Interviewer: The surface this nanobody covers is mostly helix, with a little adjoining loop, on 5-carboxymethyl-2-hydroxymuconate Delta-isomerase from Alphaproteobacteria.

The target sequence is: MPHCVIEYTRDIEKKIDISELLETAFDAVLTSGHFDRASIKARAIGFDIFKSGQSRDDYIHVKLRILSGRTADEKKFLSDHLIAAIGPHIGNTKSLTVEIIDMDRGSYGKLIAPD

The starting nanobody is: QVQLVESGGGSVQAGGSLRLSCAASGNIRSFFAMGWFRQGPGKEREGVASILPFIDKTYYTDSVKGRFTISQDNAKNTIYLQMNSLKPEDTAMYFCAGPKAPPKNYLDPSSYDYWGRGTQVTVSS

In silico complex, binder last:
Amino acid sequence: MPHCVIEYTRDIEKKIDISELLETAFDAVLTSGHFDRASIKARAIGFDIFKSGQSRDDYIHVKLRILSGRTADEKKFLSDHLIAAIGPHIGNTKSLTVEIIDMDRGSYGKLIAPD
Amino acid sequence: QVQLVESGGGSVQAGGSLRLSCAASGNIRSFFAMGWFRQGPGKEREGVASILPFIDKTYYTDSVKGRFTISQDNAKNTIYLQMNSLKPEDTAMYFCAGPKAPPKNYLDPSSYDYWGRGTQVTVSS
Repeated sequence: MPHCVIEYTRDIEKKIDISELLETAFDAVLTSGHFDRASIKARAIGFDIFKSGQSRDDYIHVKLRILSGRTADEKKFLSDHLIAAIGPHIGNTKSLTVEIIDMDRGSYGKLIAPD
Repeated sequence: QVQLVESGGGSVQAGGSLRLSCAASGNIRSFFAMGWFRQGPGKEREGVASILPFIDKTYYTDSVKGRFTISQDNAKNTIYLQMNSLKPEDTAMYFCAGPKAPPKNYLDPSSYDYWGRGTQVTVSS
């Protein structure tokens, strides 16, 4: 049940279509081959207040939250896959980072509405 | 439309070296991946090496690890395959390829969409 969260500095909206960036990220999570389309949740949030570099370097940080149990190599594959997919679409943004975060499988709850 | 043109194939004795080139018609950093594939006589096409140009990460099939090196030159929009310590079983038509969408397996030919015409490599014993 992967949750893909794009955190970004708000000013990049002036040069990047965030909806298209989110579609790219969603498609990258899907094409990784680890997850069913129906299980993928993606969202983005912009920050107006931030400090980075010498003052206000633009940045994008992607958090992919996954149920625990994957190996370190599988998680490194996921972060490489996401960076390679998203990186060409960030324009002159100063940094792009991807973090793979294990969610505790034993305590994860979900409810899926019927079709 | 992406165009890929291979060059550098030829005949060589076992233990020799060759360097293949693949020139792309566009910016290779905009590709998710590019790869070298080969098809030997009577065999299925198989992955040899691939590169993710934006992050400069490389992948190799086991039979070529330590002998082959994939690399890129972004200024020339070209990828290379340096093939050292060549063996007769490396004899094949070698193809350069790129996908339309990120593949789940970077060495699987079925995940690639744009193909060059190929260049022949022949290794004699």

Where do they meet?

Designer: Numbering each chain sequentially, the binder's CDR1 and CDR2 lie along the target's stretch from Asp80 to Pro88, while CDR3 reaches Thr31, Gly33, Phe77 and His81. All the structures and effects here come from computation, with none measured by experiment. Each mutant is compared with the template, the best design up to that point.

Interviewer: Start with the binder's Phe54→His, in CDR2.

Designer: It is expected to hurt badly. Phe54 rests against the target's Gly87 and Pro88, and with histidine the binder has no reliable placement. Glycine and proline offer a surface with no polar side chains, which probably suits a hydrophobic partner better than an imidazole.

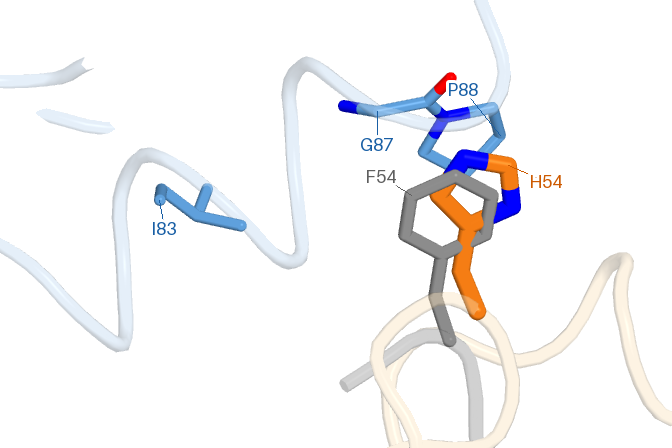
Phe54→His beside the target's Ile83, Gly87 and Pro88, with the old side chain gray, the new one orange and target residues blue. In every panel, a dashed line is a polar contact in that particular model; a bond that most other predictions lack is treated as absent in the text.

Interviewer: What about Phe32→Trp, in CDR1?

Designer: That is predicted to be very harmful. Phe32 lies over the target's His81, Ala84 and Ala85, where the small alanines let a ring come close to the helix. Tryptophan leaves the binding geometry uncertain, perhaps because its larger ring doesn't fit.

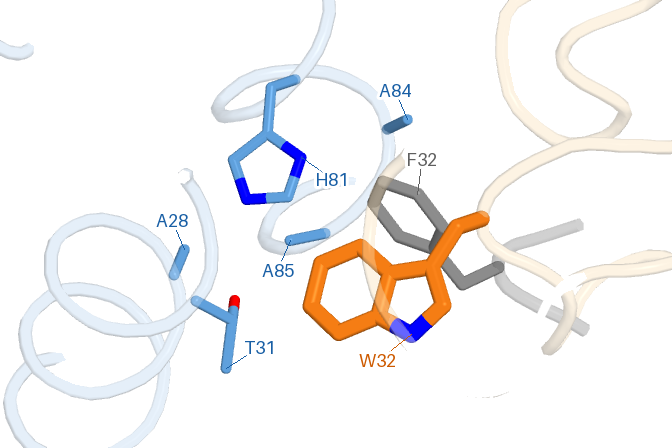
Phe32→Trp with the target's Ala28, Thr31, His81, Ala84 and Ala85.

Interviewer: And Phe32→Tyr/Ile55→Tyr?

Designer: The pair is expected to hurt severely. Ile55, in CDR2, normally touches the target's Asp80, Ile83 and Ala84, but this mutant yields no dependable complex. Both substitutions add bulk and a hydroxyl against the helix, and either could be responsible.

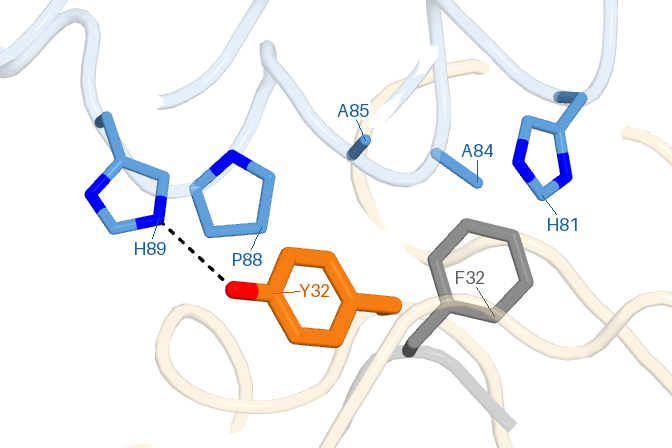
Phe32→Tyr with the target's His81, Ala84, Ala85, Pro88 and His89.

Interviewer: In CDR3, what does Pro103→Ile do?

Designer: It is expected to help, and it joins the template. Either residue only grazes the target's Thr31 and His81, but the neighbouring binder Pro102 gains contact with Ala85 on the target. Removing a proline's backbone constraint may let the loop settle differently, so the benefit looks indirect.

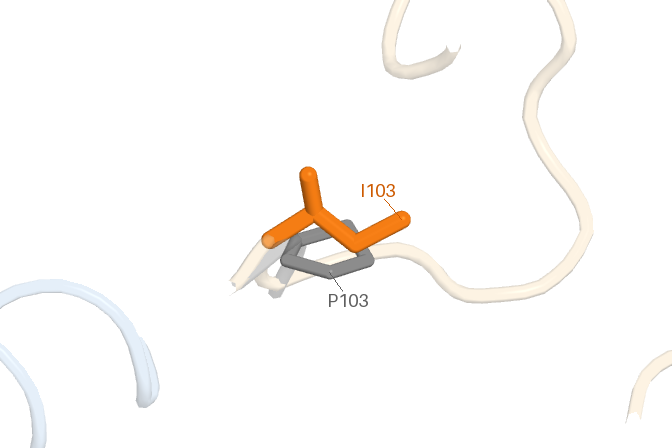
Pro103→Ile, with no target residue near enough to be drawn.

Interviewer: How does Phe32→Ala/Phe54→Leu/Ile55→Leu/Tyr59→Ile fare?

Designer: It is predicted to be highly harmful, and no trustworthy arrangement emerges. In the template, Phe32, Phe54 and Ile55 together cover the target from Asp80 to Pro88, while Tyr59 brushes Asp80. Alanine removes the whole ring at 32, a plausible cause, but the four substitutions can't be separated.

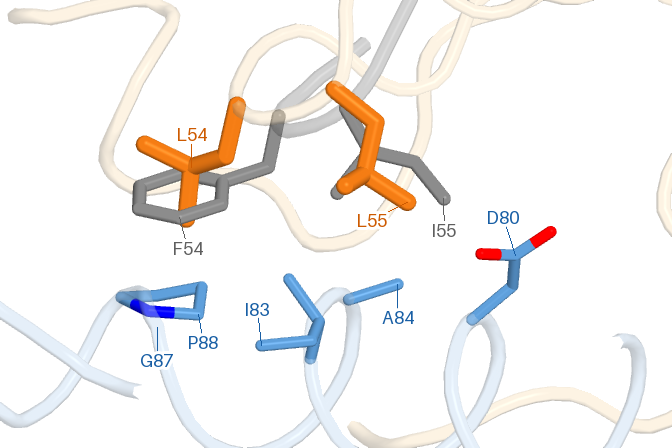
Phe54→Leu and Ile55→Leu with the target's Asp80, Ile83, Ala84, Gly87 and Pro88.

Interviewer: What happens with Ile55→Thr/Lys57→Thr, both in CDR2?

Designer: These are expected to hurt a great deal. Thr55 still meets the target's Asp80 and Ile83 but loses Ala84, and Thr57 makes a hydrogen bond to Asp80 where lysine made a salt bridge. Hydrophobic surface and a charge pair go together, so this mutant doesn't tell us which matters.

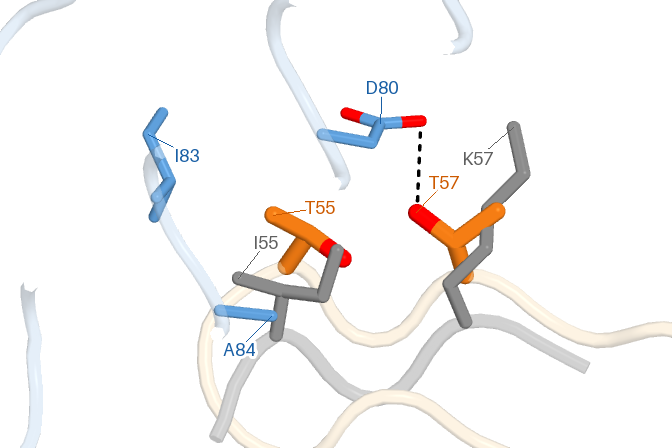
Ile55→Thr/Lys57→Thr with the target's Asp80, Ile83 and Ala84.

Interviewer: And Tyr106→Glu, in CDR3?

Designer: A very harmful change, by prediction. Tyr106 leans on the target's Phe77 and hydrogen-bonds to His81, whereas glutamate keeps no lasting contact. A carboxylate is probably a poor partner for a phenyl ring, and it also brings negative charge toward a helix carrying Asp80.

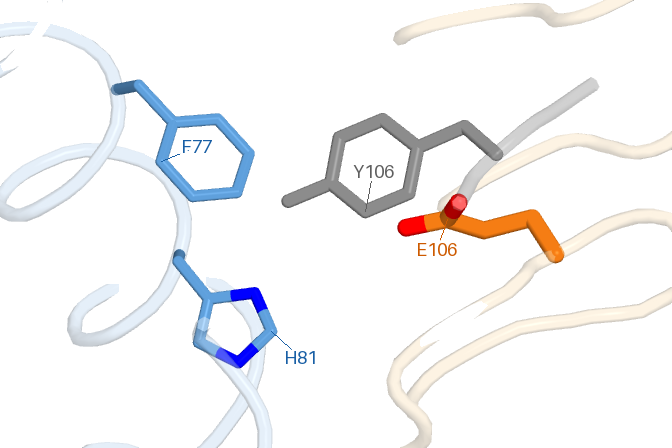
Tyr106→Glu with the target's Phe77 and His81.

Interviewer: Take Phe54→Leu/Thr58→Ala/Ala101→Arg/Tyr112→Phe.

Designer: This set is predicted to be helpful, and all four carry forward. Arg101 in CDR3 forms a salt bridge with the target's Asp27, where alanine had no sustained contact. Leu54 keeps the target's Gly87 and Pro88 but lets go of Ile83, and the binder's Ile55 loses Ala84. Positions 58 and 112 have no regular contact before or after. The salt bridge is a tempting explanation, though nothing isolates it.

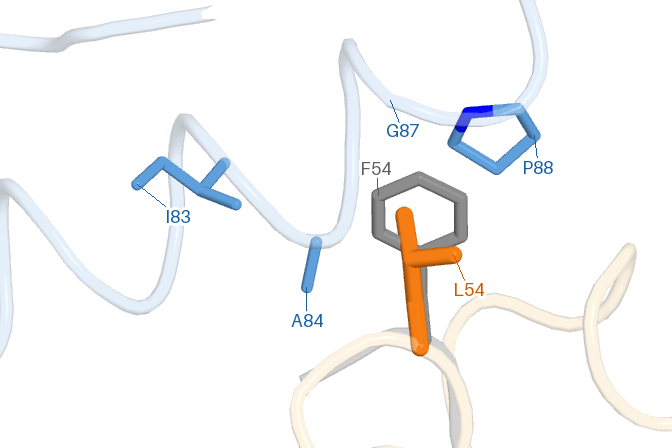
Phe54→Leu with the target's Ile83, Ala84, Gly87 and Pro88.

Interviewer: What of Arg101→Phe/Pro102→Glu/Ile103→Lys/Lys104→Trp?

Designer: That is expected to hurt heavily. In the template, this run of CDR3 supplies the salt bridge to the target's Asp27, Pro102's contacts with Thr31 and Ala85, and Lys104's backbone hydrogen bond to Thr31 and contact with Gly33. The rewritten loop gives no credible docking, so I can't single out a cause.

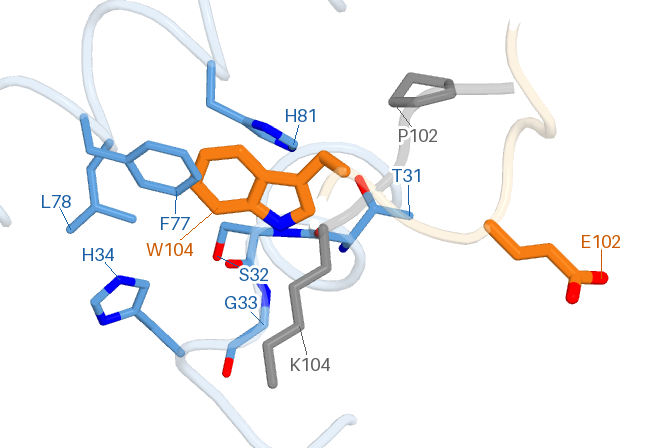
Lys104→Trp and Pro102→Glu, laid onto the template's pose, with the target's Thr31, Ser32, Gly33, Phe77 and His81.

Interviewer: And Pro99→Val/Lys104→Pro?

Designer: The two are expected to help, and the template takes both. Position 99 stays out of steady reach of the target. Pro104 gives up the backbone hydrogen bond and only skims the target's Thr31, Ser32, Gly33 and Phe77. The gains appear in CDR2, where Leu54 reaches the target's Ala84 and Tyr59 hydrogen-bonds to Asp80. Moving a proline within CDR3 may reseat the whole binder, but neither substitution can take the credit alone.

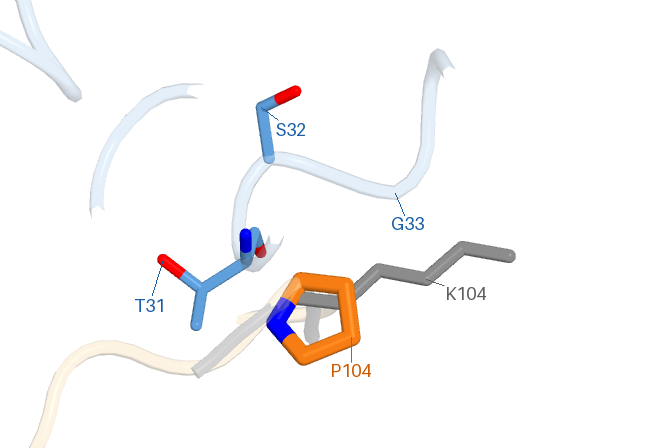
Lys104→Pro with the target's Thr31, Ser32 and Gly33.

Interviewer: What about Pro102→Lys by itself?

Designer: It is predicted to be severely harmful. Pro102 sits against the target's Thr31 and Ala85, and with lysine the binder's position becomes doubtful. A compact ring that also restrains the backbone probably serves this spot better than a long, charged chain.

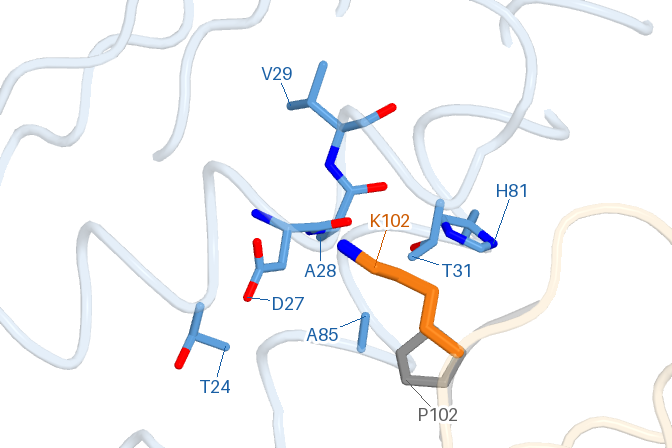
Pro102→Lys, laid onto the template's pose, with the target's Asp27, Ala28, Thr31, His81 and Ala85.

Interviewer: Back in CDR2, how does Leu54→Trp come out?

Designer: It is predicted to be harmless, with no real gain, so leucine stays. Tryptophan keeps the target's Gly87 and Pro88 and trades Ala84 for Ile90. The binder's Pro102 shifts from Thr31 to Asp27 and Ala28, its Pro104 settles onto Thr31, and its Tyr59 loses the hydrogen bond to Asp80. Position 54 seems to have room for hydrophobic side chains of quite different sizes.

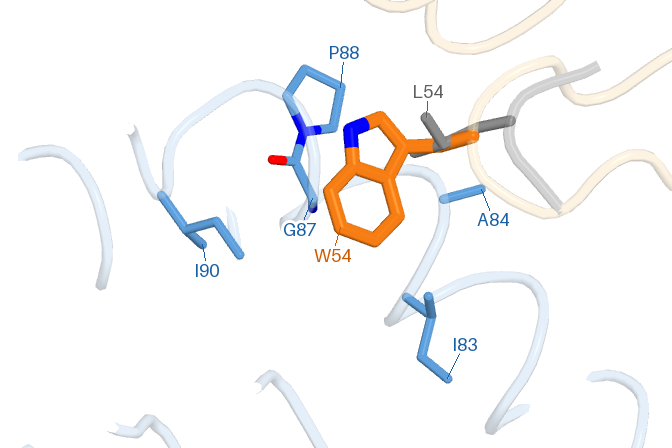
Leu54→Trp with the target's Ile83, Ala84, Gly87, Pro88 and Ile90.

Interviewer: And Tyr106→Leu?

Designer: That is expected to hurt. Leucine still touches the target's Phe77, as the binder's Tyr59 now does too, but it cannot hydrogen-bond to His81. Hydrophobic contact alone apparently doesn't replace what tyrosine provides.

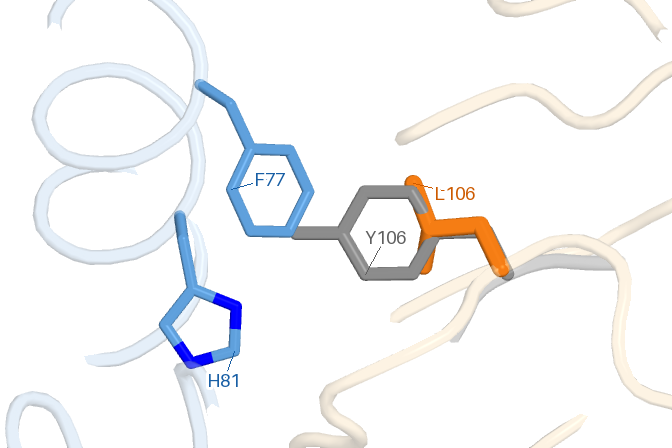
Tyr106→Leu with the target's Phe77 and His81.

Interviewer: What does Leu54→Arg/Ile55→His give?

Designer: A strongly harmful result is predicted. Arg54 keeps only the target's Pro88, losing Ala84 and Gly87, while His55 holds Ile83 and exchanges Asp80 for Ala84. The binder's Lys57 also ends up near the target's Lys76, positive beside positive. Polar groups on a largely nonpolar patch and that repulsion could both contribute.

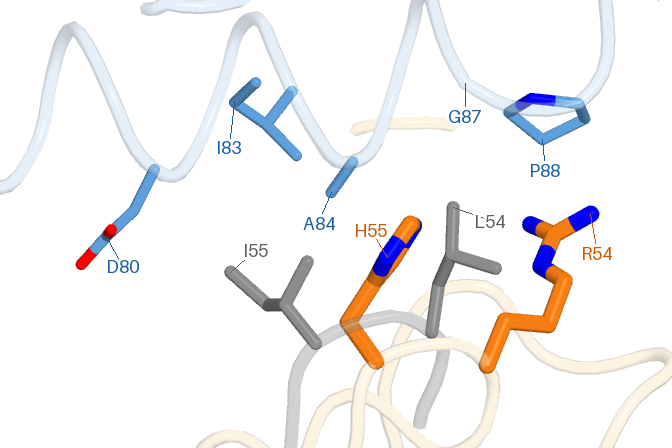
Leu54→Arg/Ile55→His with the target's Asp80, Ile83, Ala84, Gly87 and Pro88.

Interviewer: How about Pro102→Val/Ile103→Ser?

Designer: They are expected to hurt sharply. Val102 meets the target's Thr31 and Ala85 just as proline does, and Ser103 grazes Thr31 and His81 just as isoleucine does. The contacts don't explain the loss, and a change in the loop's preferred shape is only a guess.

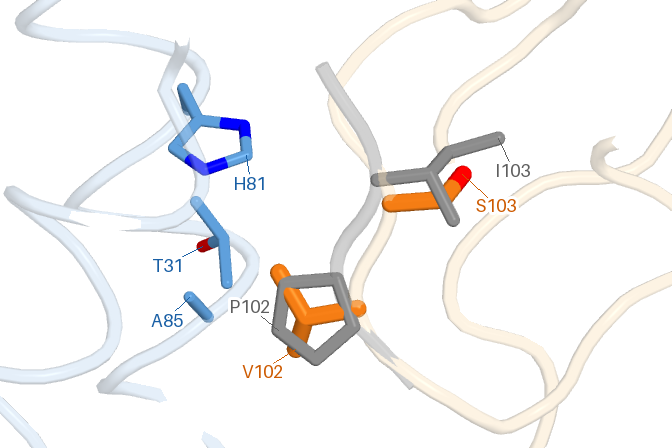
Pro102→Val/Ile103→Ser with the target's Thr31, His81 and Ala85.

Interviewer: And Tyr106→Lys?

Designer: It is predicted to be harmful. Lysine preserves both the contact with the target's Phe77 and the hydrogen bond to His81. Elsewhere, the binder's Leu54 loses Ala84, and its Tyr59 gains Phe77 but drops its hydrogen bond to Asp80. Taken with glutamate and leucine, this suggests that tyrosine's rigid ring matters along with its hydrogen bond.

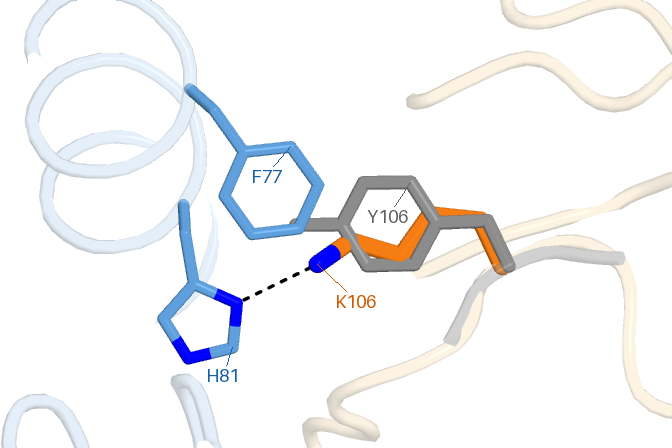
Tyr106→Lys with the target's Phe77 and His81.

Interviewer: What about Lys57→Ser?

Designer: This one is expected to help, and it enters the template. Serine replaces lysine's packing and salt bridge at the target's Asp80 with a hydrogen bond. The binder's Tyr59 gains contact with Phe77, while its Pro102 loses Thr31. A short, neutral side chain may satisfy Asp80 without bringing positive charge near the target's Lys76. Threonine made a hydrogen bond here too, so that earlier loss may owe more to Ile55→Thr, or to threonine's extra methyl.

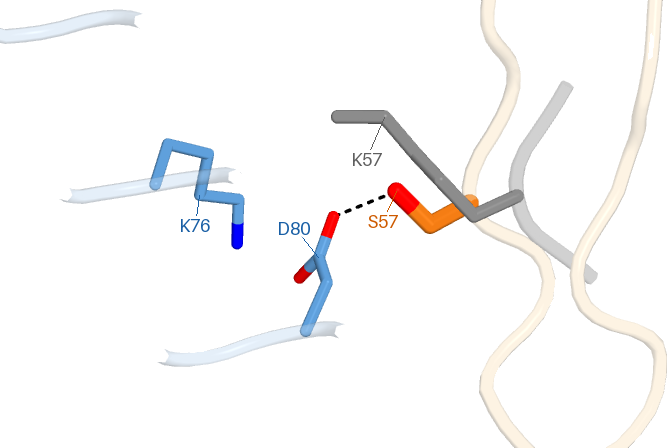
Lys57→Ser with the target's Lys76 and Asp80.

Interviewer: How does Phe32→Ile/Tyr59→Phe turn out?

Designer: It is predicted to be very harmful. Ile32 retains the target's Ala84 but loses His81 and Ala85. Phe59 keeps Phe77 but, lacking the hydroxyl, loses both the hydrogen bond and the contact with Asp80. Each substitution strips something from the same helix, and their shares are unknown.

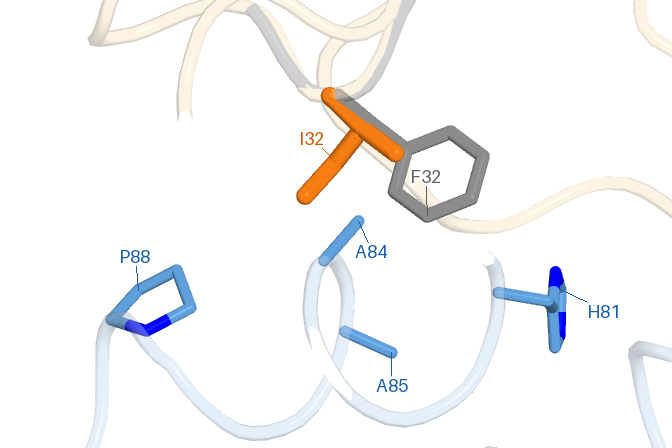
Phe32→Ile with the target's His81, Ala84, Ala85 and Pro88.

Interviewer: And Ile55→Met/Pro104→Asp?

Designer: That is expected to hurt greatly, so the template stands. Met55 still touches the target's Asp80 and Ile83, and Asp104 skims the same residues as proline, so the contacts offer no explanation. Both new residues are more flexible than the ones they replace, which might be costly.

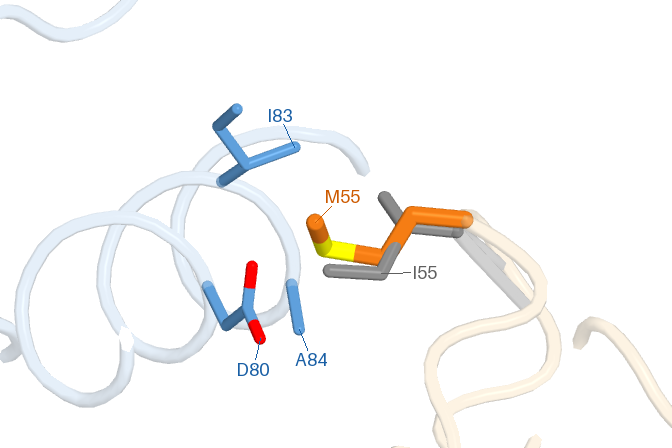
Ile55→Met with the target's Asp80, Ile83 and Ala84.

Interviewer: Which design comes out best overall?

Designer: The template carrying Phe54→Leu/Lys57→Ser/Thr58→Ala/Pro99→Val/Ala101→Arg/Pro103→Ile/Lys104→Pro/Tyr112→Phe. It is predicted to be far better than the start, and its interface is modelled with confidence.

Its sequence is: QVQLVESGGGSVQAGGSLRLSCAASGNIRSFFAMGWFRQGPGKEREGVASILPLIDSAYYTDSVKGRFTISQDNAKNTIYLQMNSLKPEDTAMYFCAGVKRPIPNYLDPSSFDYWGRGTQVTVSS

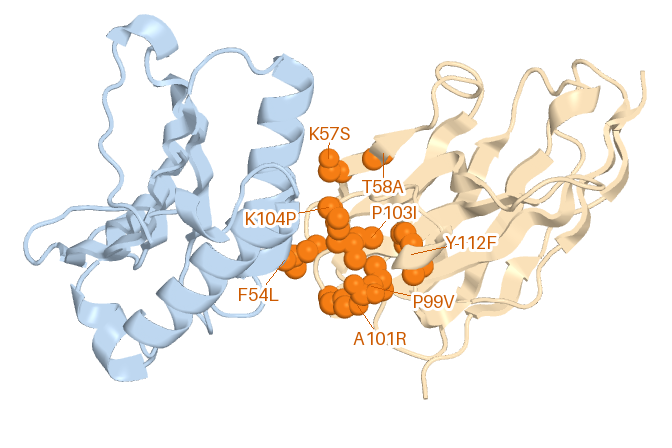
The final complex, with the target pale blue, the binder pale orange and the side chains that differ from the start as orange spheres.

Interviewer: So what does this target want from a binder?

Designer: The predictions favor close, mostly hydrophobic coverage of the target from Phe77 to Pro88, with neutral hydrogen-bonding groups at Asp80 and His81. On the binder, that means phenylalanine at 32 over the target's His81, Ala84 and Ala85, with Leu52 against Asp80 and Ala84. Position 54 takes a hydrophobic residue over Gly87 and Pro88, with leucine and tryptophan about equal. Isoleucine at 55 covers Asp80 and Ile83, though its replacements all come with other substitutions.

Ser57 and Tyr59 supply hydrogen bonds to the target's Asp80, and Tyr106 supplies one to His81, with both tyrosines resting on Phe77. In CDR3, the predictions favor Pro102 against the target's Ala85, followed by Ile103 and Pro104, which may act mainly through loop shape. Arg101 is retained, but its salt bridge to Asp27 is not among the final contacts.

They argue against tryptophan at 32, histidine at 54, lysine at 102, and glutamate, leucine or lysine at 106. At 57 they prefer serine to lysine, even at the price of a salt bridge.